The target is arsenate reductase from Alphaproteobacteria.

Target sequence: MKEKAVSEVVIYHNPACGTSRNTLALLREKGVEPRVVEYLRAGWTEAQLTALAARAGVPLRAFLRTRGTPAEALGLTAPDVSEAALAAAMVRDPILVERPVVEGPGGVAVCRPPEKALTLL

Starting nanobody, numbered sequentially along its chain: EVQLVESGGGLVKPGGSLRLSCAASGFTDNFGAMAWFRQAPGKEREFVSKINILGGAEYADSVKGRFTISRDNAKNSLYLQMNSLRAEDTAVYYCARVQFTGRSVEYIWGQGTLVTVSS

The two are predicted to dock like this:
Amino acid sequence: MKEKAVSEVVIYHNPACGTSRNTLALLREKGVEPRVVEYLRAGWTEAQLTALAARAGVPLRAFLRTRGTPAEALGLTAPDVSEAALAAAMVRDPILVERPVVEGPGGVAVCRPPEKALTLL
Amino acid sequence: EVQLVESGGGLVKPGGSLRLSCAASGFTDNFGAMAWFRQAPGKEREFVSKINILGGAEYADSVKGRFTISRDNAKNSLYLQMNSLRAEDTAVYYCARVQFTGRSVEYIWGQGTLVTVSS
Repeated sequence: MKEKAVSEVVIYHNPACGTSRNTLALLREKGVEPRVVEYLRAGWTEAQLTALAARAGVPLRAFLRTRGTPAEALGLTAPDVSEAALAAAMVRDPILVERPVVEGPGGVAVCRPPEKALTLL
Repeated sequence: EVQLVESGGGLVKPGGSLRLSCAASGFTDNFGAMAWFRQAPGKEREFVSKINILGGAEYADSVKGRFTISRDNAKNSLYLQMNSLRAEDTAVYYCARVQFTGRSVEYIWGQGTLVTVSS
């Protein structure tokens, strides 16, 4: 018996990042064509970030990109920063989100290393 | 045409063991996650266990420590070792597998195999 799934694989992609490119290439090598979202252009919403973190089973802080961003200068690395403050900052400056985030039938994860994407298929 | 065929169900005494198998055929890939679900009479189908291509496994709380999922990627087969069976484990057990077709993601289900746990 067949039952249609409604989900698709999504990669929140930064083409300037080697890990993000390698993750996309790995998915394509496996025959999976993800929907590619260039999040630096598309941006985030707070609802989207909250949903991704919940599906990943981690606090939103786990998605914070510190290296190469203003995260520390903005005080976002402090342990008492609220989820709401993190979400608002990530909406304001999308570069603050670690990459790539991949969403698939097996869940959501930041795919560093790229092979973590295979657990989400 | 993709298919999943379960086998290994039967009648077993409480405390006994059974090993379920699921043979997958017609799939063009060998990496989609595979899972077991079950449906007891009068109840909704419920999750039992799933396993990804890398061997990472997840279990429902009701079966942890008693059931073990495994897969043979070369044979495209899925197994469920069920130990310490209880009456509440009586159900039709279904194999499920994710299939990818470009951007589409489908869940393919088997026909089910009946497990009865009774004295």

The structures and outcomes that follow are computed predictions, plausible but untested by experiment.

## Mutant 1: N52T

What happens when the swap N52T puts a branched polar side chain into the binder's CDR2?

Result: The mutant is predicted to bind worse than the starting nanobody, which remains the working design. N52 rests against the target's T119, in a helix near the C-terminus. With threonine, the complex cannot be modelled reliably, so there are no new contacts to explain the loss.

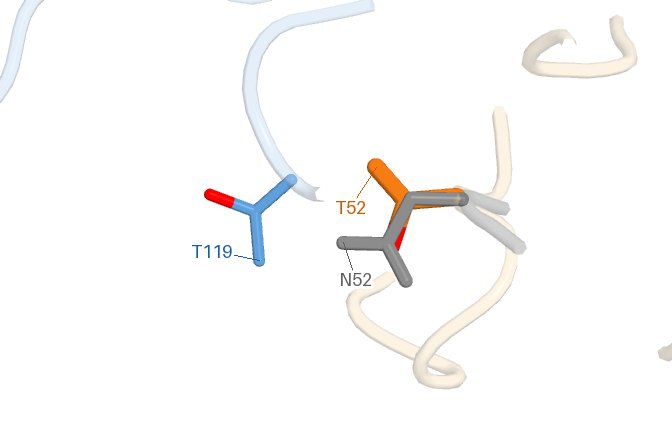
N52T beside target T119, with the old side chain in gray, the new one in orange and target residues in blue. Dashes in these pictures mark polar contacts in a single prediction; the discussion ignores those that don't recur across predictions.

## Mutant 2: N52L

How does N52L fare, with a side chain shaped much like asparagine but nonpolar?

Result: Predicted affinity falls. Where N52 meets target T119, leucine leaves the binder's placement uncertain. The polar amide may matter here, though its only modelled contact is packing.

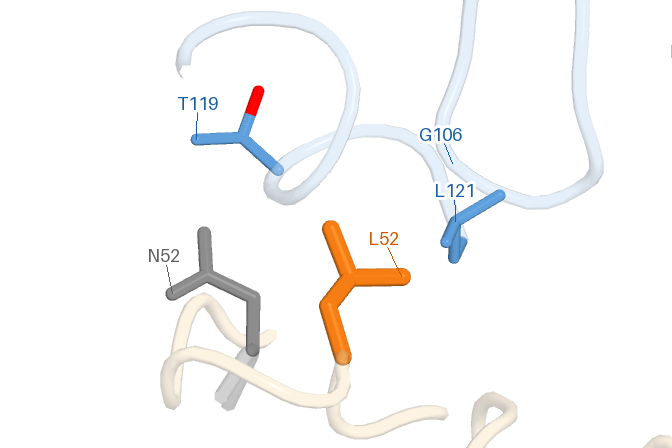
N52L with target residues G106, T119 and L121.

## Mutant 3: N52Q

What if N52Q keeps the amide and moves it one carbon farther out?

Result: This mutant is also predicted to bind worse, and it has no dependable bound structure. An amide alone is apparently not enough, which suggests that asparagine's length and shape matter beside target T119. N52 stays.

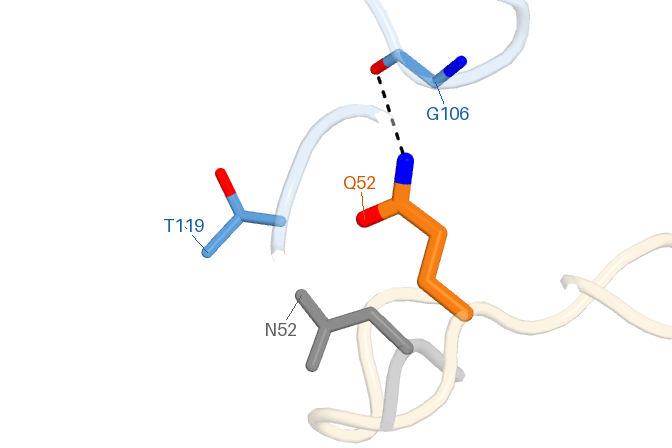
N52Q near target residues G106 and T119.

## Mutant 4: V105L

In the binder's CDR3, what does V105L do by enlarging a hydrophobic side chain?

Result: The swap lowers predicted affinity. The binder's V105 nestles against the target's strand residues S7 and E8 and its loop residue P105. Leucine gives no trustworthy arrangement of the two proteins. Compact, beta-branched valine may fit better along a strand, and it is retained.

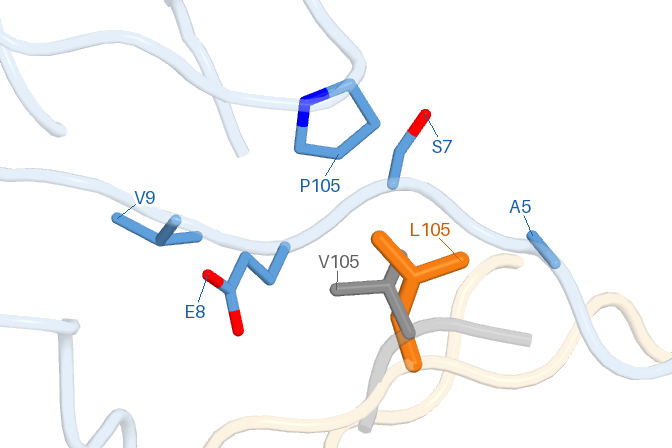
V105L among target residues A5, S7, E8, V9 and P105.

## Mutant 5: I108F

Does an aromatic ring at the end of CDR3, introduced by I108F, make a difference?

Result: Predicted affinity is about the same. Isoleucine and phenylalanine both lie against target K2, near the N-terminus. Either can plausibly cover lysine's hydrocarbon stem, and the working design keeps I108.

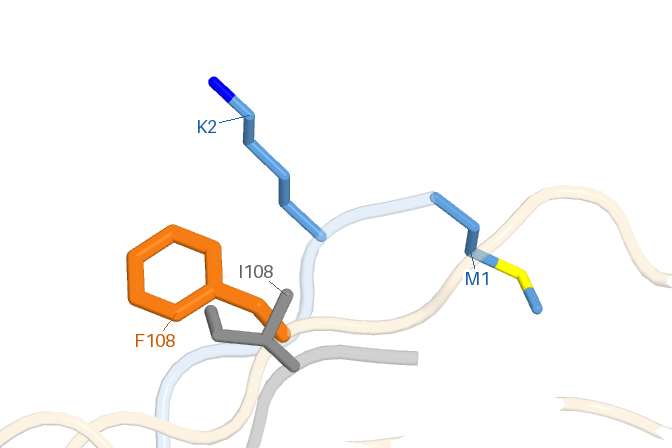
I108F next to target residues M1 and K2.

## Mutant 6: I108Y

And if the ring carries a hydroxyl, as in I108Y?

Result: The mutant is predicted to bind about as well as the working design, which is left as it is. Tyrosine still touches target K2, and binder E106 now packs against that lysine and forms a salt bridge with it. Meanwhile, binder V98 loses target P105, and binder V105 loses target S7 and E8. The gains and losses may cancel.

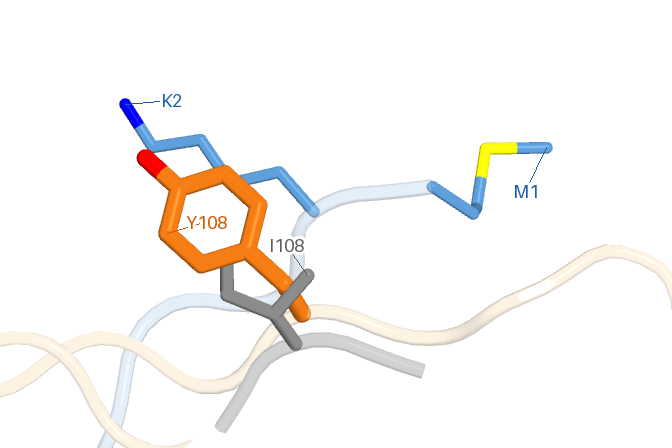
I108Y next to target residues M1 and K2.

## Mutant 7: F100L

What follows when F100L trades a CDR3 ring for a smaller aliphatic side chain?

Result: Predicted affinity drops. F100 lies against the target's hydrophobic V32 and L121, whereas the leucine mutant cannot be placed with confidence. Leucine may lack the reach or the flat surface to span these residues, so F100 remains.

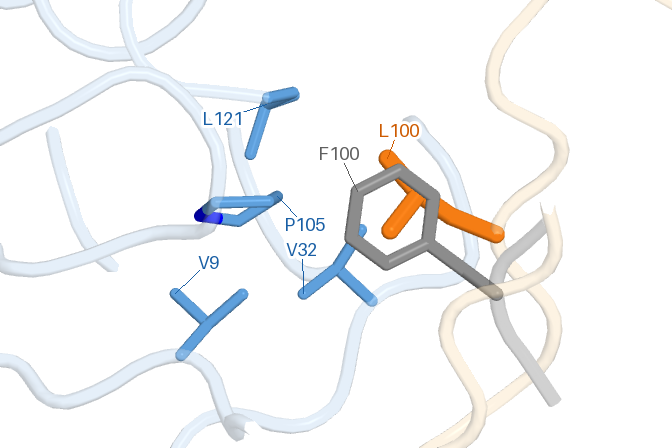
F100L with target residues V9, V32, P105 and L121.

## Mutant 8: Y107M

How does the binder respond to Y107M, which puts flexible methionine into CDR3?

Result: Predicted binding is essentially unchanged. Y107 only grazes target E3, A5 and P105, while M107 makes a main-chain hydrogen bond with E3. A new bond in a model need not bring a net gain, and the swap is not carried forward.

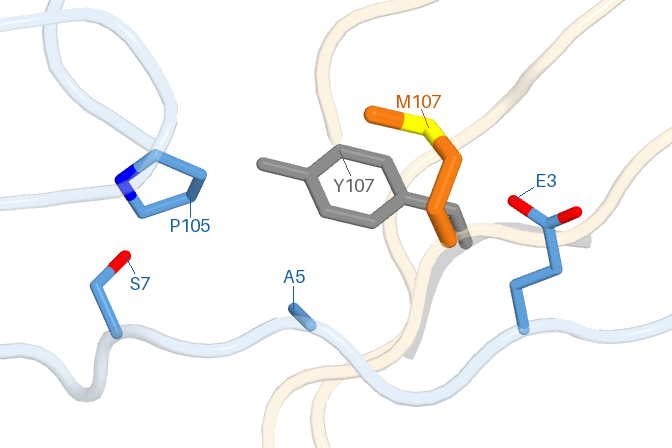
Y107M with target residues E3, A5, S7 and P105.

## Mutant 9: E106Y

One position earlier, what comes of replacing an acid with an aromatic ring in E106Y?

Result: Predicted affinity rises, and this mutant becomes the working design. Glutamate hardly reaches target E3 and A5, but tyrosine lies against K2, K4 and A5 in the target's N-terminal loop. Its ring probably offers a broad surface to the lysine stems and the alanine methyl.

Binder R103 also changes partners. It gives up packing against target E33, packs against E8, and gains backbone hydrogen bonds with V9 and E33, which may contribute too.

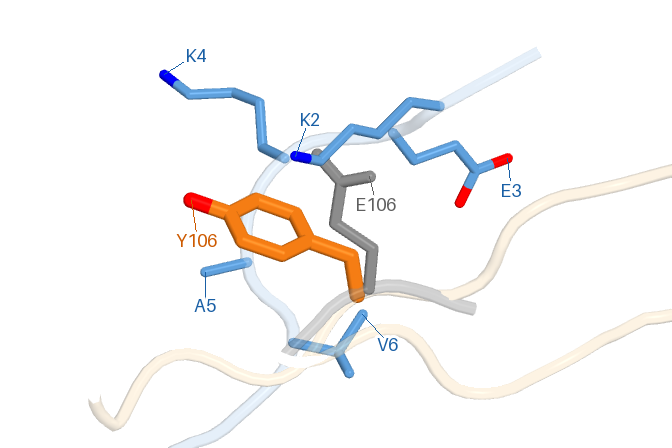
E106Y along target residues K2, E3, K4, A5 and V6.

## Mutant 10: S104L

With Y106 in place, what does S104L do by making a small polar CDR3 residue larger and nonpolar?

Result: The mutant is predicted to bind better, and L104 joins the working design. Serine only skims target A5, S7 and E8, whereas leucine settles against A5, a natural nonpolar partner. Binder I53 also gains contact with target L118.

Binder Y106 and I108 lose their contacts with target K2, and the framework residue W109 loses its backbone bond to target M1. The very tip of the target's chain therefore seems dispensable.

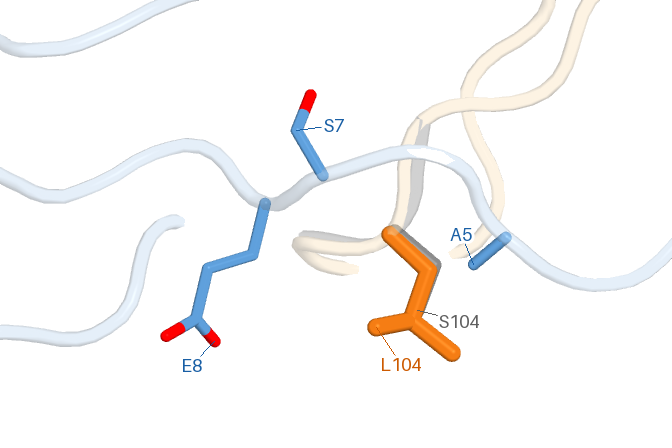
S104L beside target residues A5, S7 and E8.

## Mutant 11: A33I

Over in CDR1, what is the effect of the added bulk of A33I?

Result: Predicted affinity goes up, so the working design now carries I33 with L104 and Y106. Alanine contributes a backbone hydrogen bond to the target's last residue, L121. Isoleucine keeps that bond and adds packing against target P105 and L121, probably filling hydrophobic space that alanine leaves open. Binder K50 also gains a hydrogen bond to the backbone of target P105.

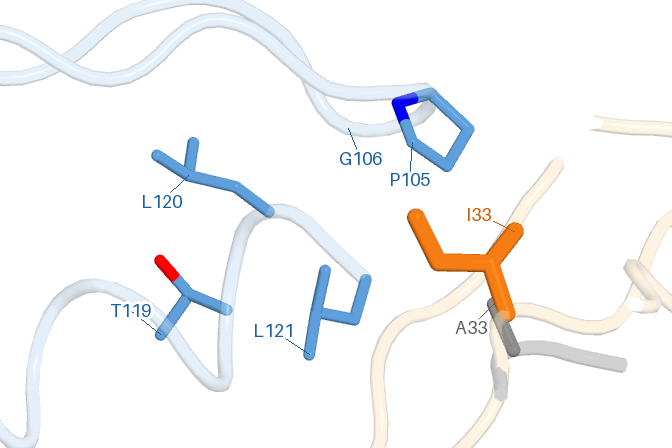
A33I among target residues P105, G106, T119, L120 and L121.

## Mutant 12: Y106R

What does a long, positively charged side chain do at binder position 106, in Y106R?

Result: Predicted affinity falls sharply, and Y106 is kept. Tyrosine rests on target K4 and A5, while arginine merely brushes E3. Binder L104 loses target A5, and binder I33 and K50 lose their contacts with target P105, although binder F31 gains target V32. Arginine may be a poor substitute for the ring's packing surface, and nearby target lysines may repel it.

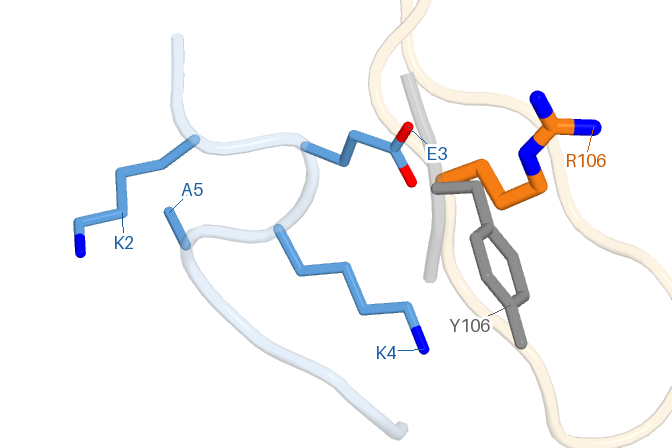
Y106R with target residues K2, E3, K4 and A5.

## Mutant 13: L54S

Suppose L54S makes a CDR2 side chain small and polar: what then?

Result: The mutant is predicted to bind far worse. In the working design L54 leans on target T119, which serine scarcely reaches. Binder I33 shifts from target P105 to G106, and binder R103 loses its backbone bonds with target V9 and E33. Leucine may help seat the whole binder through its contact with the helix, and it stays.

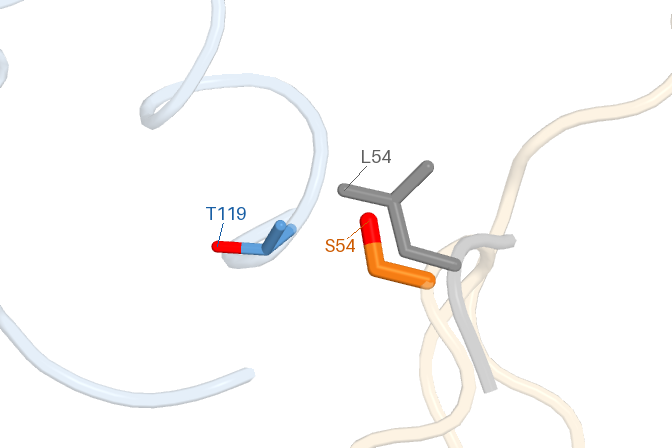
L54S beside target residue T119.

## Mutant 14: I33V

How much does a single carbon matter when I33V removes it from CDR1?

Result: Predicted affinity declines, and I33 is retained. Valine preserves the backbone bond to target L121 but loses the packing against P105 and L121. Alanine lacks that packing too, so isoleucine's extra reach is the likely source of its advantage.

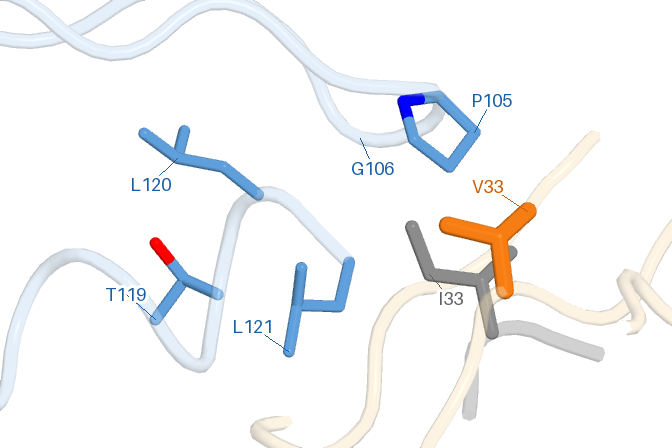
I33V among target residues P105, G106, T119, L120 and L121.

## Mutant 15: N52S

Back in CDR2, how does the smaller polar side chain of N52S compare?

Result: Binding is predicted to be much worse, so N52 remains. Serine still touches target T119, and contacts even appear between binder F31 and target V32 and between binder L54 and target L118. The contacts do not explain this loss.

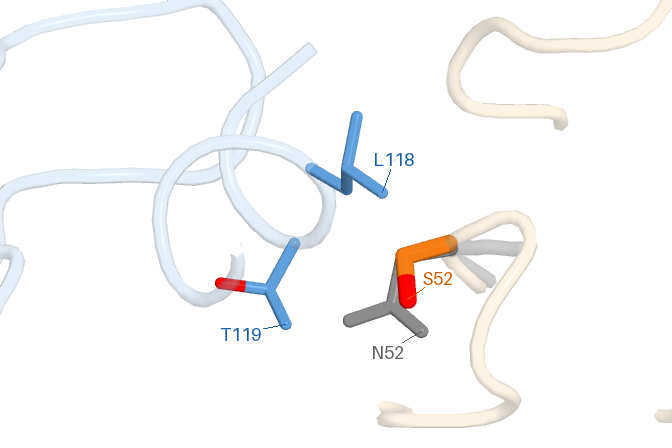
N52S near target residues L118 and T119.

## Mutant 16: K50M

What happens when K50M keeps a long side chain in CDR2 but removes its charged amine?

Result: There is a large fall in predicted affinity. K50 donates a hydrogen bond to the backbone of target P105, which methionine's side chain cannot do. That is a plausible cause, although the mutant yields no reliable complex to inspect. The working design keeps its lysine.

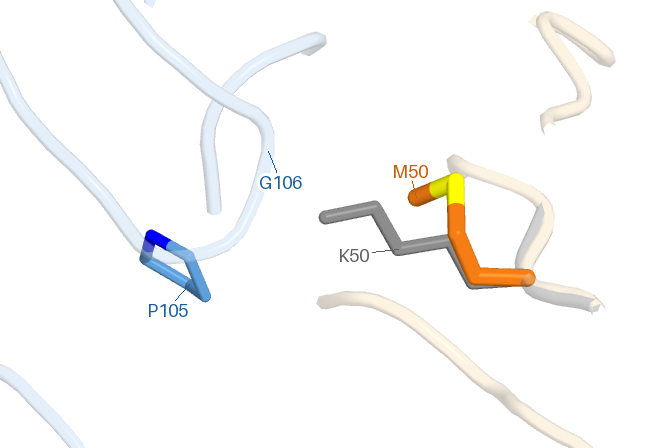
K50M laid onto the working design's pose, with target residues P105 and G106.

## Mutant 17: Y106A

Where does Y106A lead, with only a methyl group at this CDR3 position?

Result: The mutant is predicted to bind far worse, and Y106 stays. The ring that covers target K4 and A5 is gone, and the binder's placement becomes uncertain. Acidic, basic and small neutral residues all trail tyrosine here, which points to its packing more than to the mere removal of a charge.

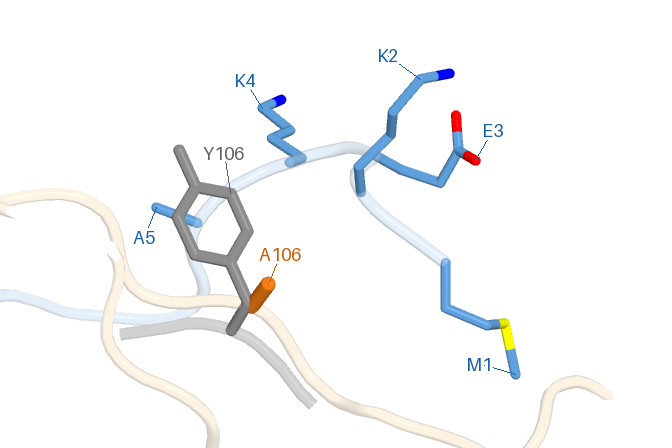
Y106A laid onto the working design's pose, with target residues M1 through A5.

## Mutant 18: F100Y

What does F100Y change by adding a hydroxyl to this CDR3 ring?

Result: Predicted affinity falls steeply, and the swap is not kept. Both rings contact target V9, V32, P105 and L121. Elsewhere, binder I33 moves from target P105 to G106, and binder I108 regains target K2. The ring's partners alone do not account for the loss, but burying a polar hydroxyl among them may be costly. Together with F100L, this suggests a site suited to a large, wholly nonpolar ring.

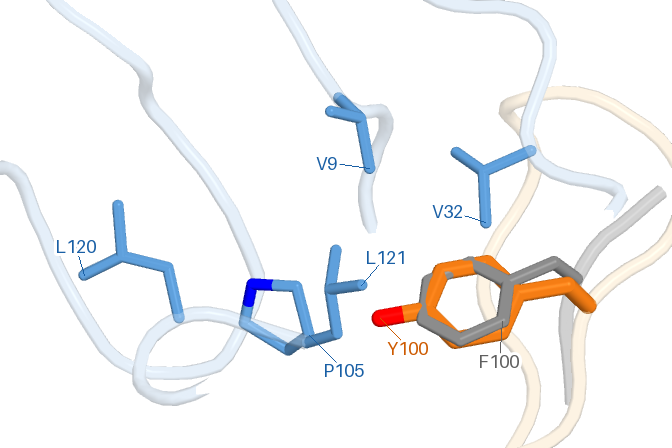
F100Y among target residues V9, V32, P105, L120 and L121.

## What the target wants from a binder

The best design overall carries A33I, S104L and E106Y. It is predicted to bind far better than the starting nanobody, with moderate confidence in its modelled interface.

Final sequence: EVQLVESGGGLVKPGGSLRLSCAASGFTDNFGIMAWFRQAPGKEREFVSKINILGGAEYADSVKGRFTISRDNAKNSLYLQMNSLRAEDTAVYYCARVQFTGRLVYYIWGQGTLVTVSS

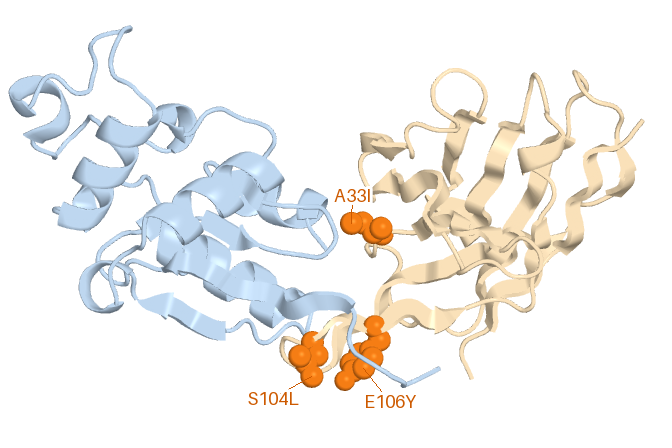
The final complex, with the target in pale blue, the binder in pale orange and the side chains from A33I, S104L and E106Y as orange spheres.

The predictions favor closely fitted hydrophobic side chains on the target patch formed by V9, V32, P105 and L121. On the binder, that means phenylalanine at 100 and isoleucine at 33, with F31 and V98 packing alongside.

Along the target's N-terminal loop and strand, they favor a binder with leucine at 104, compact valine at 105 and tyrosine at 106. Backbone hydrogen bonds accompany this packing, linking binder G102 to target E33, binder R103 to target V9 and E33, and binder V105 to target V6 and S7. R103 also forms a salt bridge with target E8, though it sits near the like charge of target R35.

In the binder's CDR2, the predictions favor lysine at 50 to bond with the backbone of target P105, and asparagine at 52 and leucine at 54 against target T119. The swaps tried at binder positions 107 and 108 make little predicted difference.

The changes to avoid, by these predictions, are shrinking binder residues 33 or 54, removing the ring at 100 or 106, and removing the amine at 50. Even conservative swaps deserve caution, since N52Q, N52S, V105L and F100Y all lower predicted affinity.